Student: The target is a kinesin light chain from Pleosporomycetidae, possibly a single domain of it. Its site is a mostly helical surface with both nonpolar and charged side chains.

The target sequence: MHRQTLATREKVLGKEHPDTLTSVYCLAYLLADRHRYDESAALYKRACAGYRTVLGNDHPTTRACREHYTKMLASREQDPASLPPKIP

The starting minibinder: SSEDFEELLESEEARAVYRALQKFARINIAILKGDDFEEKVEKAERLQRRIAALMEAIEPEDEEEREALIGFFDAFRPPLRAAIEEKRQ

Computed backbone of the complex, before any changes:
């Protein structure tokens, strides 16, 4: 089996496949943990949109993904390293 | 640009946790659909125990990876438990 990168999973399974969406979601979470918030935000938006389409707004996984995205945005606002310099 | 998870998870133990978490997430996603609910619950419970055991194997110097994986695992554990309780009532 090939090493499972996000790009490989997308090519083999498709962008809306549950395994692809879970990879996007996990990568978004890991990037946020590493303070790479802009990259994380792009992937969270994608994962949340995909889960909403495939599972619906009320599915526990869709809600969990949205909650993690919200927590990432809060962490970004609190992390001095991730913010632009203060405006004088 | 986005990076693959393997660039963010260096230890083999953390990668094993991640692979188990993907299987757990798939079961969680599908738990409320289909007609094999009890089979899915049993698989999910076994994976939860396996994930916990694999996380204990992560070395102390890789605690940052362990903490990130715990956070991701927690995204699926409470919703799964709630769904199981609701279905069984």
């Amino acid at each position: 089996m090939h090493r499972q990168t996000l790009a490989t999973r997308e090519k083999v399974l498709g962008k809306e496949h549950p395994d692809t969406l879970t990879s996007v979601y996990c990568l978004a979470y890991l990037l946020a943990d590493r303070h790479r918030y802009d990259e994380s935000a792009a992937l969270y938006k994608r994962a949340c949109a995909g889960y909403r389409t495939v599972l619906g707004n009320d599915h526990p996984t869709t809600r969990a993904c949205r909650e993690h995205y919200t927590k990432m945005l809060a962490s970004r606002e609190q992390d001095p390293a991730s913010l632009p310099p203060k405006i004088p | 640009s986005s990076e693959d998870f393997e660039e963010l998870l260096e230890s083999e133990e953390a990668r094993a946790v991640y692979r188990a978490l993907q299987k757990f997430a798939r079961i969680n996603i599908a738990i409320l659909k289909g007609d094999d609910f009890e089979e899915k619950v049993e698989k999910a419970e076994r994976l939860q125990r396996r994930i916990a055991a694999l996380m204990e194997a992560i070395e102390p110097e890789d605690e940052e990876e362990r903490e990130a994986l715990i956070g991701f695992f927690d995204a699926f554990r409470p919703p799964l438990r709630a769904a199981i309780e609701e279905k069984r009532q």

Tutor: Every structure and outcome here is a computational prediction, with no assay behind it. Each variant is compared with the working design, the best one so far.

Student: Suppose L9E and G71A are introduced into the binder. What happens to binding?

Tutor: It is predicted to weaken greatly. Binder loop residue Leu9 rests on target Leu30, while Gly71 in helix 4 only grazes target Tyr29 and His68. The variant has no reliable placement. A charge beside leucine may be costly, but the added methyl could also matter.

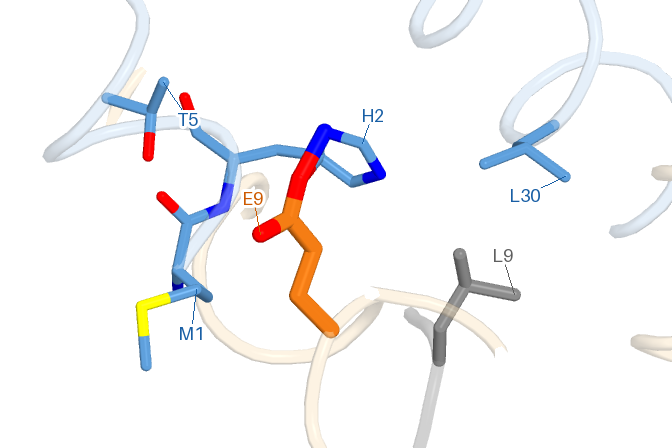
L9E near target Met1, His2, Thr5 and Leu30, with the old side chain gray, the new one orange and target residues blue. The close-ups each come from a single predicted structure, whose polar contacts are dashed; some don't hold up in repeat predictions, and the text doesn't count them.

Student: Would ordering R26D, N28Y and P79L give me a better binder?

Tutor: No, a far worse one is predicted, with no trustworthy fit. Binder Arg26 in helix 2 forms a salt bridge with target Asp19, which aspartate would probably repel. Binder Asn28 skims target His59 and Thr61, and binder Pro79 meets target Pro60, so added bulk there may share the blame.

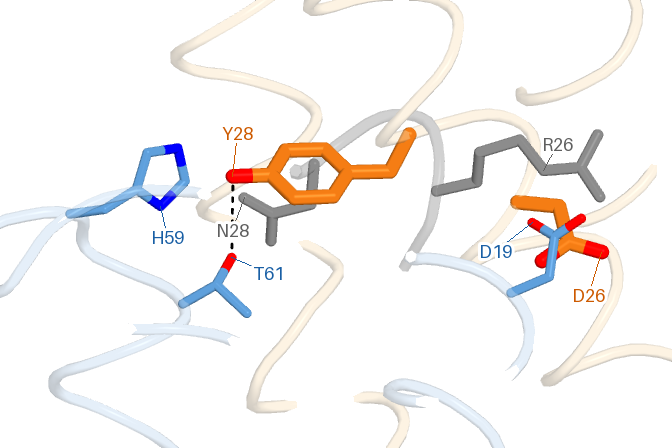
R26D and N28Y with target Asp19, His59 and Thr61.

Student: Would S1T with G71S hurt the binder's grip?

Tutor: No, predicted binding holds steady. The binder's previously free tip now touches target Glu39, and its Ser71 hydrogen-bonds to target Tyr29. These contacts bring no clear gain, so neither change stays.

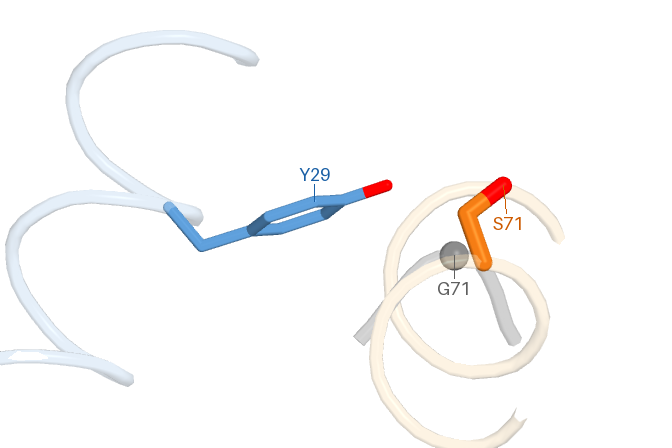
G71S with target Tyr29.

Student: Would F5E, E6R and A75E help or hurt?

Tutor: Neither, really, as modelled. The binder shifts, and Glu75 adds a hydrogen bond to target His68, which alanine only touched, and a salt bridge to target Lys71. In helix 1, Glu5 nearly loses target Gln4 and Arg6 puts like charge beside target Arg3. Gains and losses may cancel.

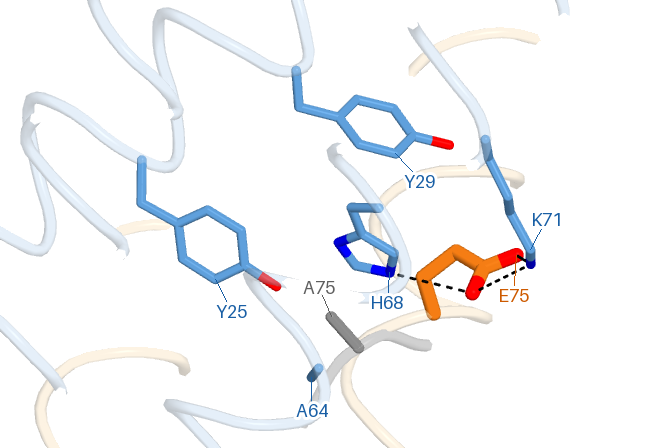
A75E with target Tyr29, His68 and Lys71.

Student: Is E65Y with A75Y an improvement over the working design?

Tutor: No, it's a predicted step backward, with uncertain placement. Binder Glu65 only brushes target Arg34, while binder Ala75 sits against target His68. A ring might crowd the latter spot, but neither change is tested alone.

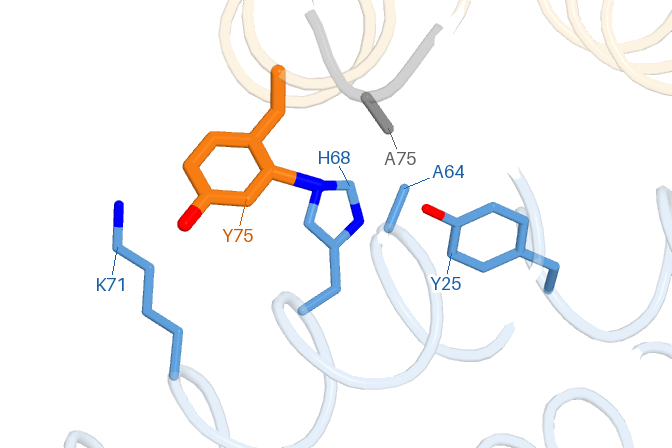
A75Y with target Tyr25, Ala64, His68 and Lys71.

Student: Suppose D4L, E6R and L8V go into helix 1. What happens?

Tutor: Little change in binding is expected. Leu4 trades target Thr5 for Leu27 and Leu31, while position 6 leaves target Arg3. Val8, smaller but still nonpolar, keeps leucine's contacts with target Leu30, Leu31 and Arg34.

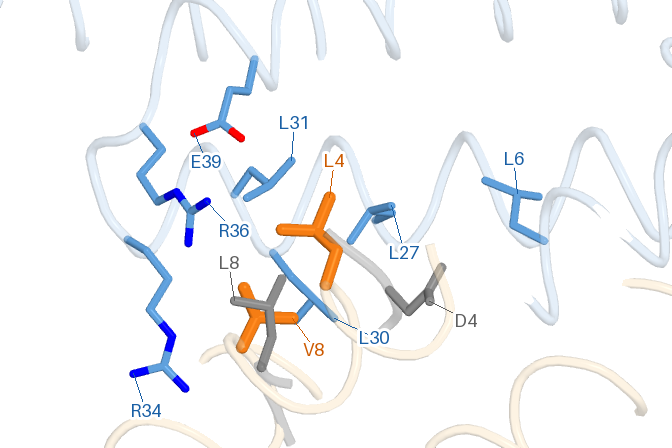
L8V and D4L with target Leu27, Leu30, Leu31 and Arg34.

Student: Would N28D with A75E give me a better binder?

Tutor: No, a much worse one in the prediction, without a dependable pose. A75E is tolerated in the earlier combination, so suspicion falls on the charge that N28D puts near target His59 and Thr61. The original asparagine's faint contacts don't explain so large a loss.

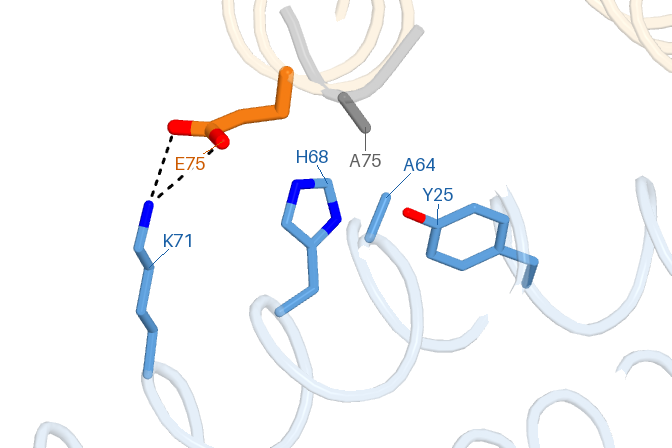
A75E with target Tyr25, Ala64, His68 and Lys71.

Student: Would L8W with F72H hurt the grip?

Tutor: Yes, predicted binding weakens sharply, and no convincing pose emerges. Binder Phe72 in helix 4 covers target Tyr25, Cys26 and Tyr29, where histidine may be too polar. Tryptophan may also be too large for leucine's place against target Leu30 and Leu31.

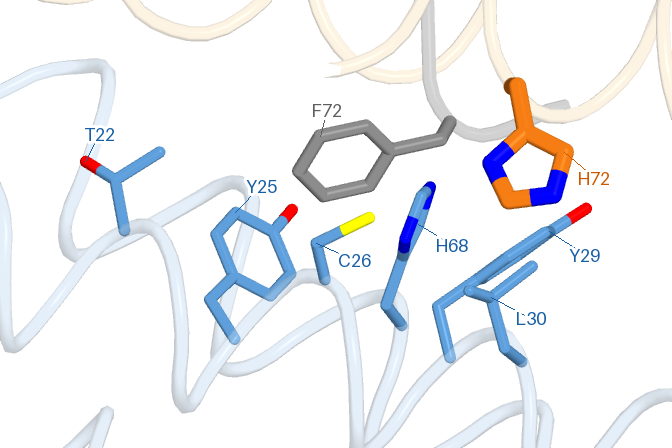
F72H laid onto the earlier design's pose, with target Tyr25, Cys26 and Tyr29.

Student: Would E6Y, A68V and F72E help or hurt?

Tutor: Hurt badly, by prediction, leaving the placement unresolved. Binder Glu6 originally touches target Arg3, and binder Ala68 target Asp33. Burying a charge in phenylalanine's largely nonpolar patch seems the likeliest problem, though all three changes could contribute.

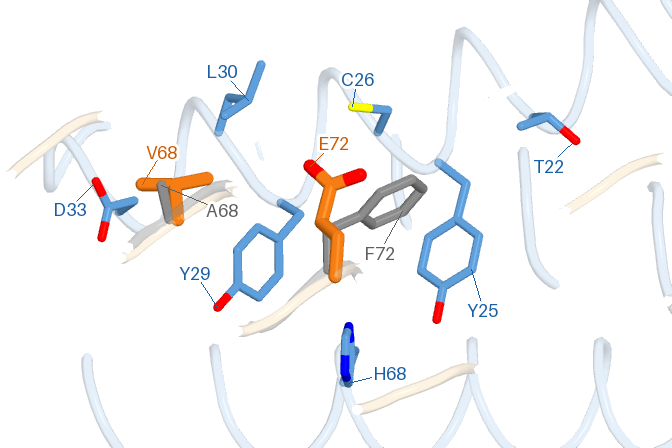
F72E and A68V laid onto the earlier design's pose, with target Tyr25, Cys26, Tyr29 and Asp33.

Student: Is L8V with G71N an improvement?

Tutor: No, it's predicted to be on par. Binder Val8 keeps target Leu30 and Arg34 but loses Leu31. Binder Asn71 makes a backbone hydrogen bond to target Tyr29, which glycine hardly reaches, without a net benefit.

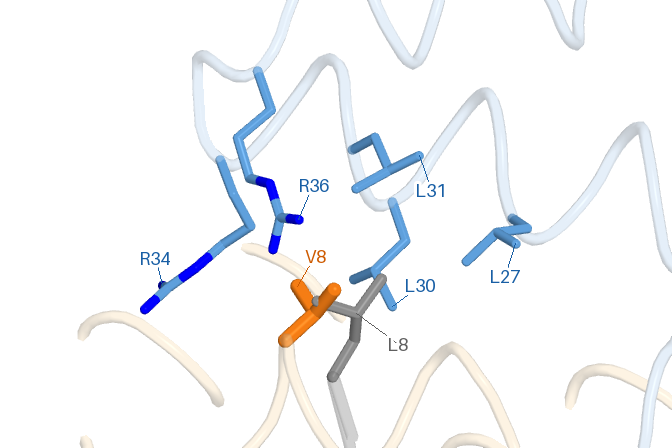
L8V with target Leu30, Leu31 and Arg34.

Student: Suppose E6M and Y18W are introduced. What then?

Tutor: Binding is expected to weaken, and the pose becomes unreliable. Binder Tyr18 in helix 2 lies on target Cys26, where tryptophan may fit poorly. Methionine also removes a negative charge beside target Arg3, so the cause stays open.

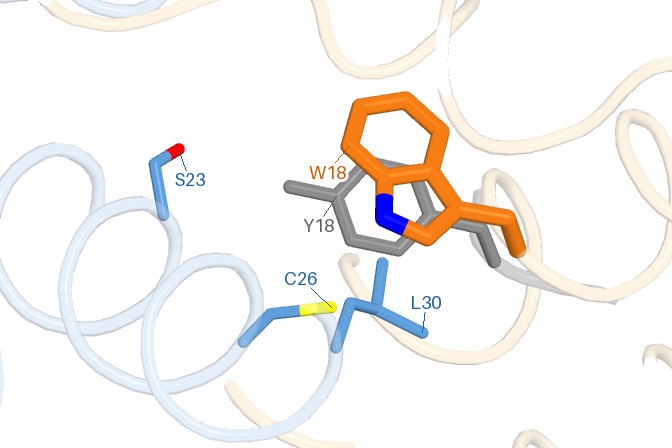
Y18W with target Ser23, Cys26 and Leu30.

Student: Would ordering A68S with F72L give me a better binder?

Tutor: Yes, a far better one is predicted. Where alanine merely touches target Asp33, Ser68 hydrogen-bonds to both Asp33 and Arg34. Binder Leu72 gives up target Tyr25 but keeps Cys26 and Tyr29, and binder Tyr18 and Phe76 gain target Leu30 and Cys26, respectively. A hydroxyl at the charged edge and a smaller nonpolar group may together improve the seating. Both changes enter the working design.

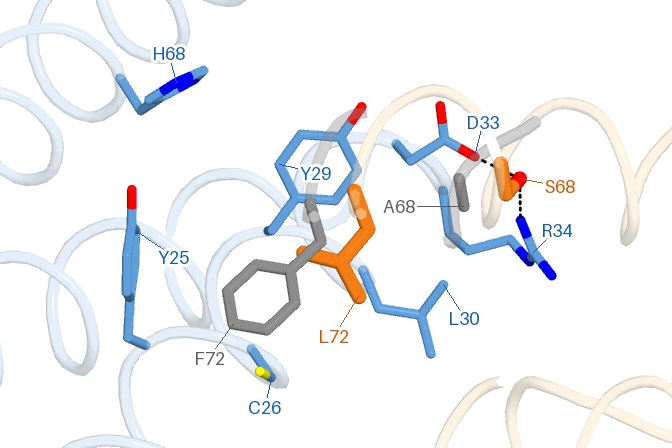
F72L and A68S with target Tyr25, Cys26, Tyr29, Asp33 and Arg34.

Student: Would L21I with I29T, both in helix 2, hurt its grip?

Tutor: No, modelled binding improves, and both are kept. Position 21 has no lasting target contact either way. Binder Ile29 touches target Pro18, Tyr51 and Leu55, whereas threonine here retains only Leu55. The contacts don't explain the gain.

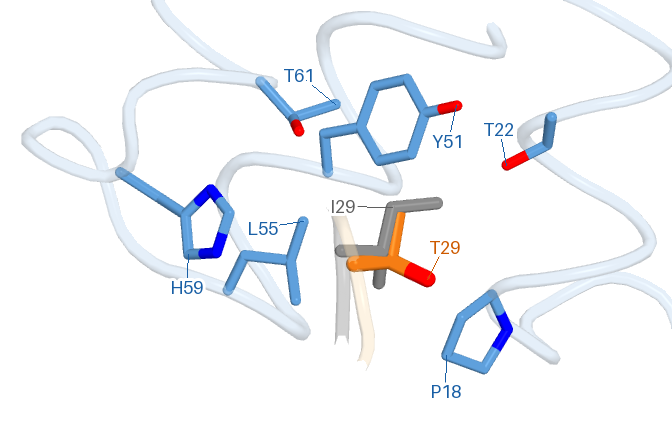
I29T with target Pro18, Tyr51 and Leu55.

Student: Would K33I with S68H help or hurt?

Tutor: Hurt, the prediction says. Binder loop residue Ile33 newly reaches target Leu55. The histidine bonds to target Asp33 and Tyr29 but loses serine's bond to Arg34, and binder Arg26 loses its salt bridge to target Asp19. Those losses may outweigh the gains.

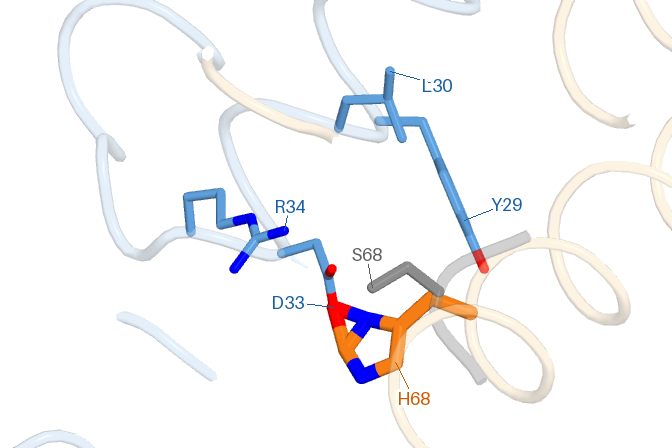
S68H with target Tyr29, Asp33 and Arg34.

Student: Is the L8F, F76L and A82K variant an improvement?

Tutor: No, computed binding is about level. Binder Phe8 trades target Leu30 for Leu27 and Arg36, while the smaller Leu76 keeps target Tyr25 but loses Cys26. Binder Lys82 touches target Pro60, as alanine does. Packing seems redistributed more than improved.

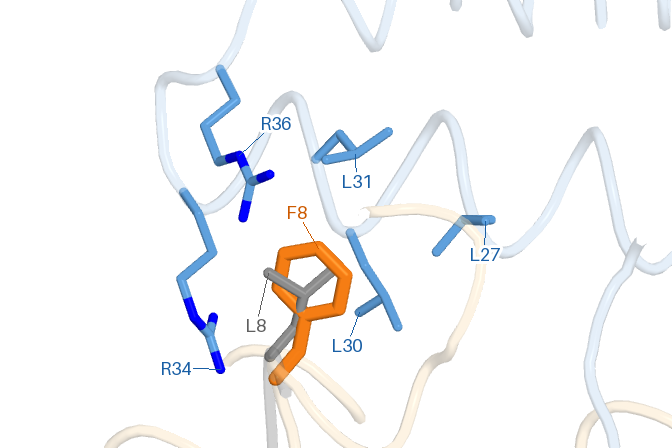
L8F with target Leu27, Leu30, Leu31, Arg34 and Arg36.

Student: Suppose L8V, R26Q and L72M go in. What happens to binding?

Tutor: It is predicted to improve, and all three join the working design. Binder Gln26 lies against target Asp19 and Thr22, giving up arginine's salt bridge but also its likely repulsion from target Arg9. Flexible Met72 keeps target Cys26 and Tyr29, and Val8 touches target Leu30 and Arg34 but loses Leu31. Earlier variants with L8V come out level, which hints at the other two changes without isolating either.

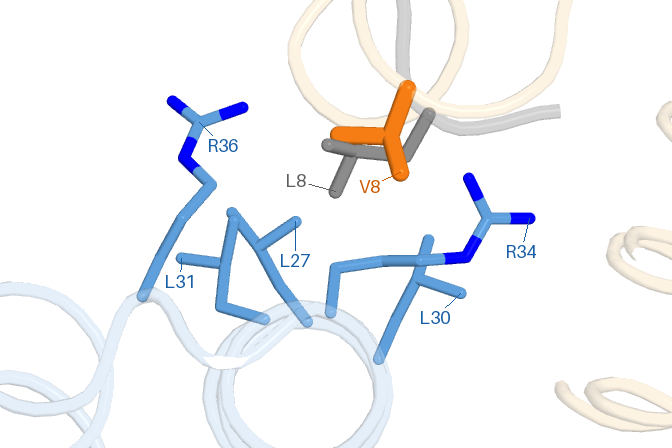
L8V with target Leu27, Leu30, Leu31 and Arg34.

Student: Would G71R with A82E give me a better binder?

Tutor: No, an equivalent one is predicted. Binder Arg71 and Glu82 keep the contacts with target Tyr29 and Pro60 and add salt bridges to target Asp33 and Arg63, respectively. Competition from water may leave those pairs worth little.

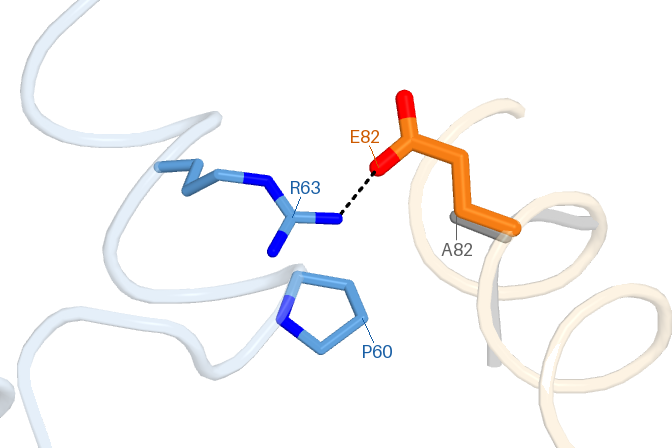
A82E with target Pro60 and Arg63.

Student: Would E65D, M72L and A75K hurt the grip?

Tutor: Yes, modelled binding weakens. Binder Asp65 gains a salt bridge to target Arg34, Leu72 keeps methionine's partners, and Lys75 adds target His68 to Tyr29. However, binder Tyr18 and Gly71 lose hydrogen bonds to target Cys26 and Tyr29, which may matter more.

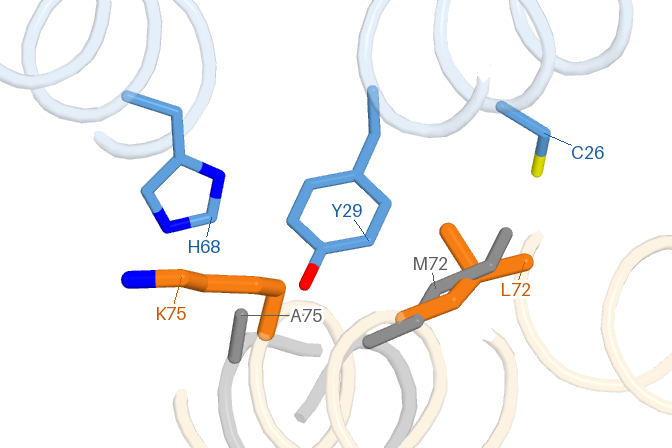
M72L and A75K with target Cys26, Tyr29 and His68.

Student: Would E7D, A83V and E86R help or hurt?

Tutor: Hurt, as computed. In helix 1, the shorter Asp7 loses glutamate's salt bridge to target Arg36. Binder Val83 and Arg86 settle against target Pro60, and the arginine bonds to the backbone of target Asp58 but approaches positive Arg63. Lost reach and repulsion are both plausible causes.

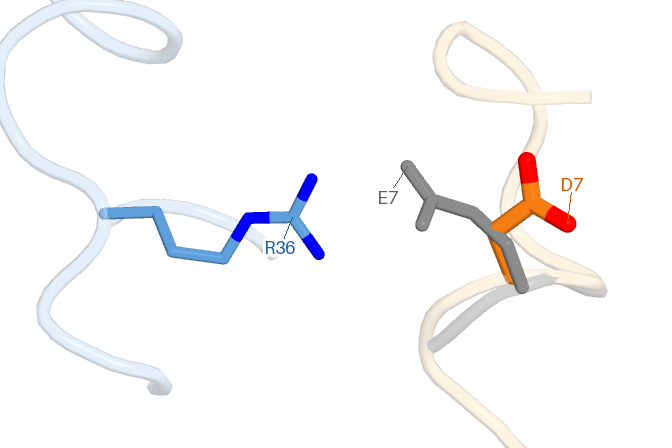
E7D with target Arg36.

Student: Which design comes out best overall?

Tutor: The one carrying L8V, L21I, R26Q, I29T, A68S and F72M. It is predicted to bind far better than the start, with a confidently modelled interface.

Its sequence: SSEDFEEVLESEEARAVYRAIQKFAQINTAILKGDDFEEKVEKAERLQRRIAALMEAIEPEDEEERESLIGMFDAFRPPLRAAIEEKRQ

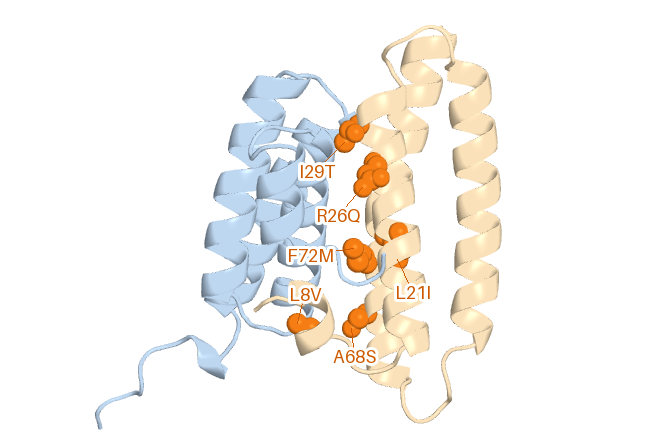
The whole final complex, with the target pale blue, the binder pale orange and side chains that differ from the start as orange spheres.

Student: So what does this target want from a binder?

Tutor: The predictions favor a largely nonpolar center, with binder Tyr18, Phe76 and methionine or leucine at 72 covering target Tyr25, Cys26, Tyr29 and Leu30. Tyr18 also hydrogen-bonds to the target backbone. Nonpolar binder residues at 8 and 9 extend that patch, while binder Thr29 meets target Leu55 and binder Pro79 meets target Pro60.

At the edges, they favor a small hydrogen-bonding serine at 68 for target Asp33 and Arg34, neutral glutamine at 26 beside target Asp19, and glutamate at 7, long enough to reach target Arg36. They argue against acids at binder positions 9, 26, 28 and 72, histidine at 68 or 72, tryptophan at 8 or 18, and tyrosine or lysine at 75. Extra salt bridges do not reliably help. Since every variant combines changes, each single-position preference remains an inference.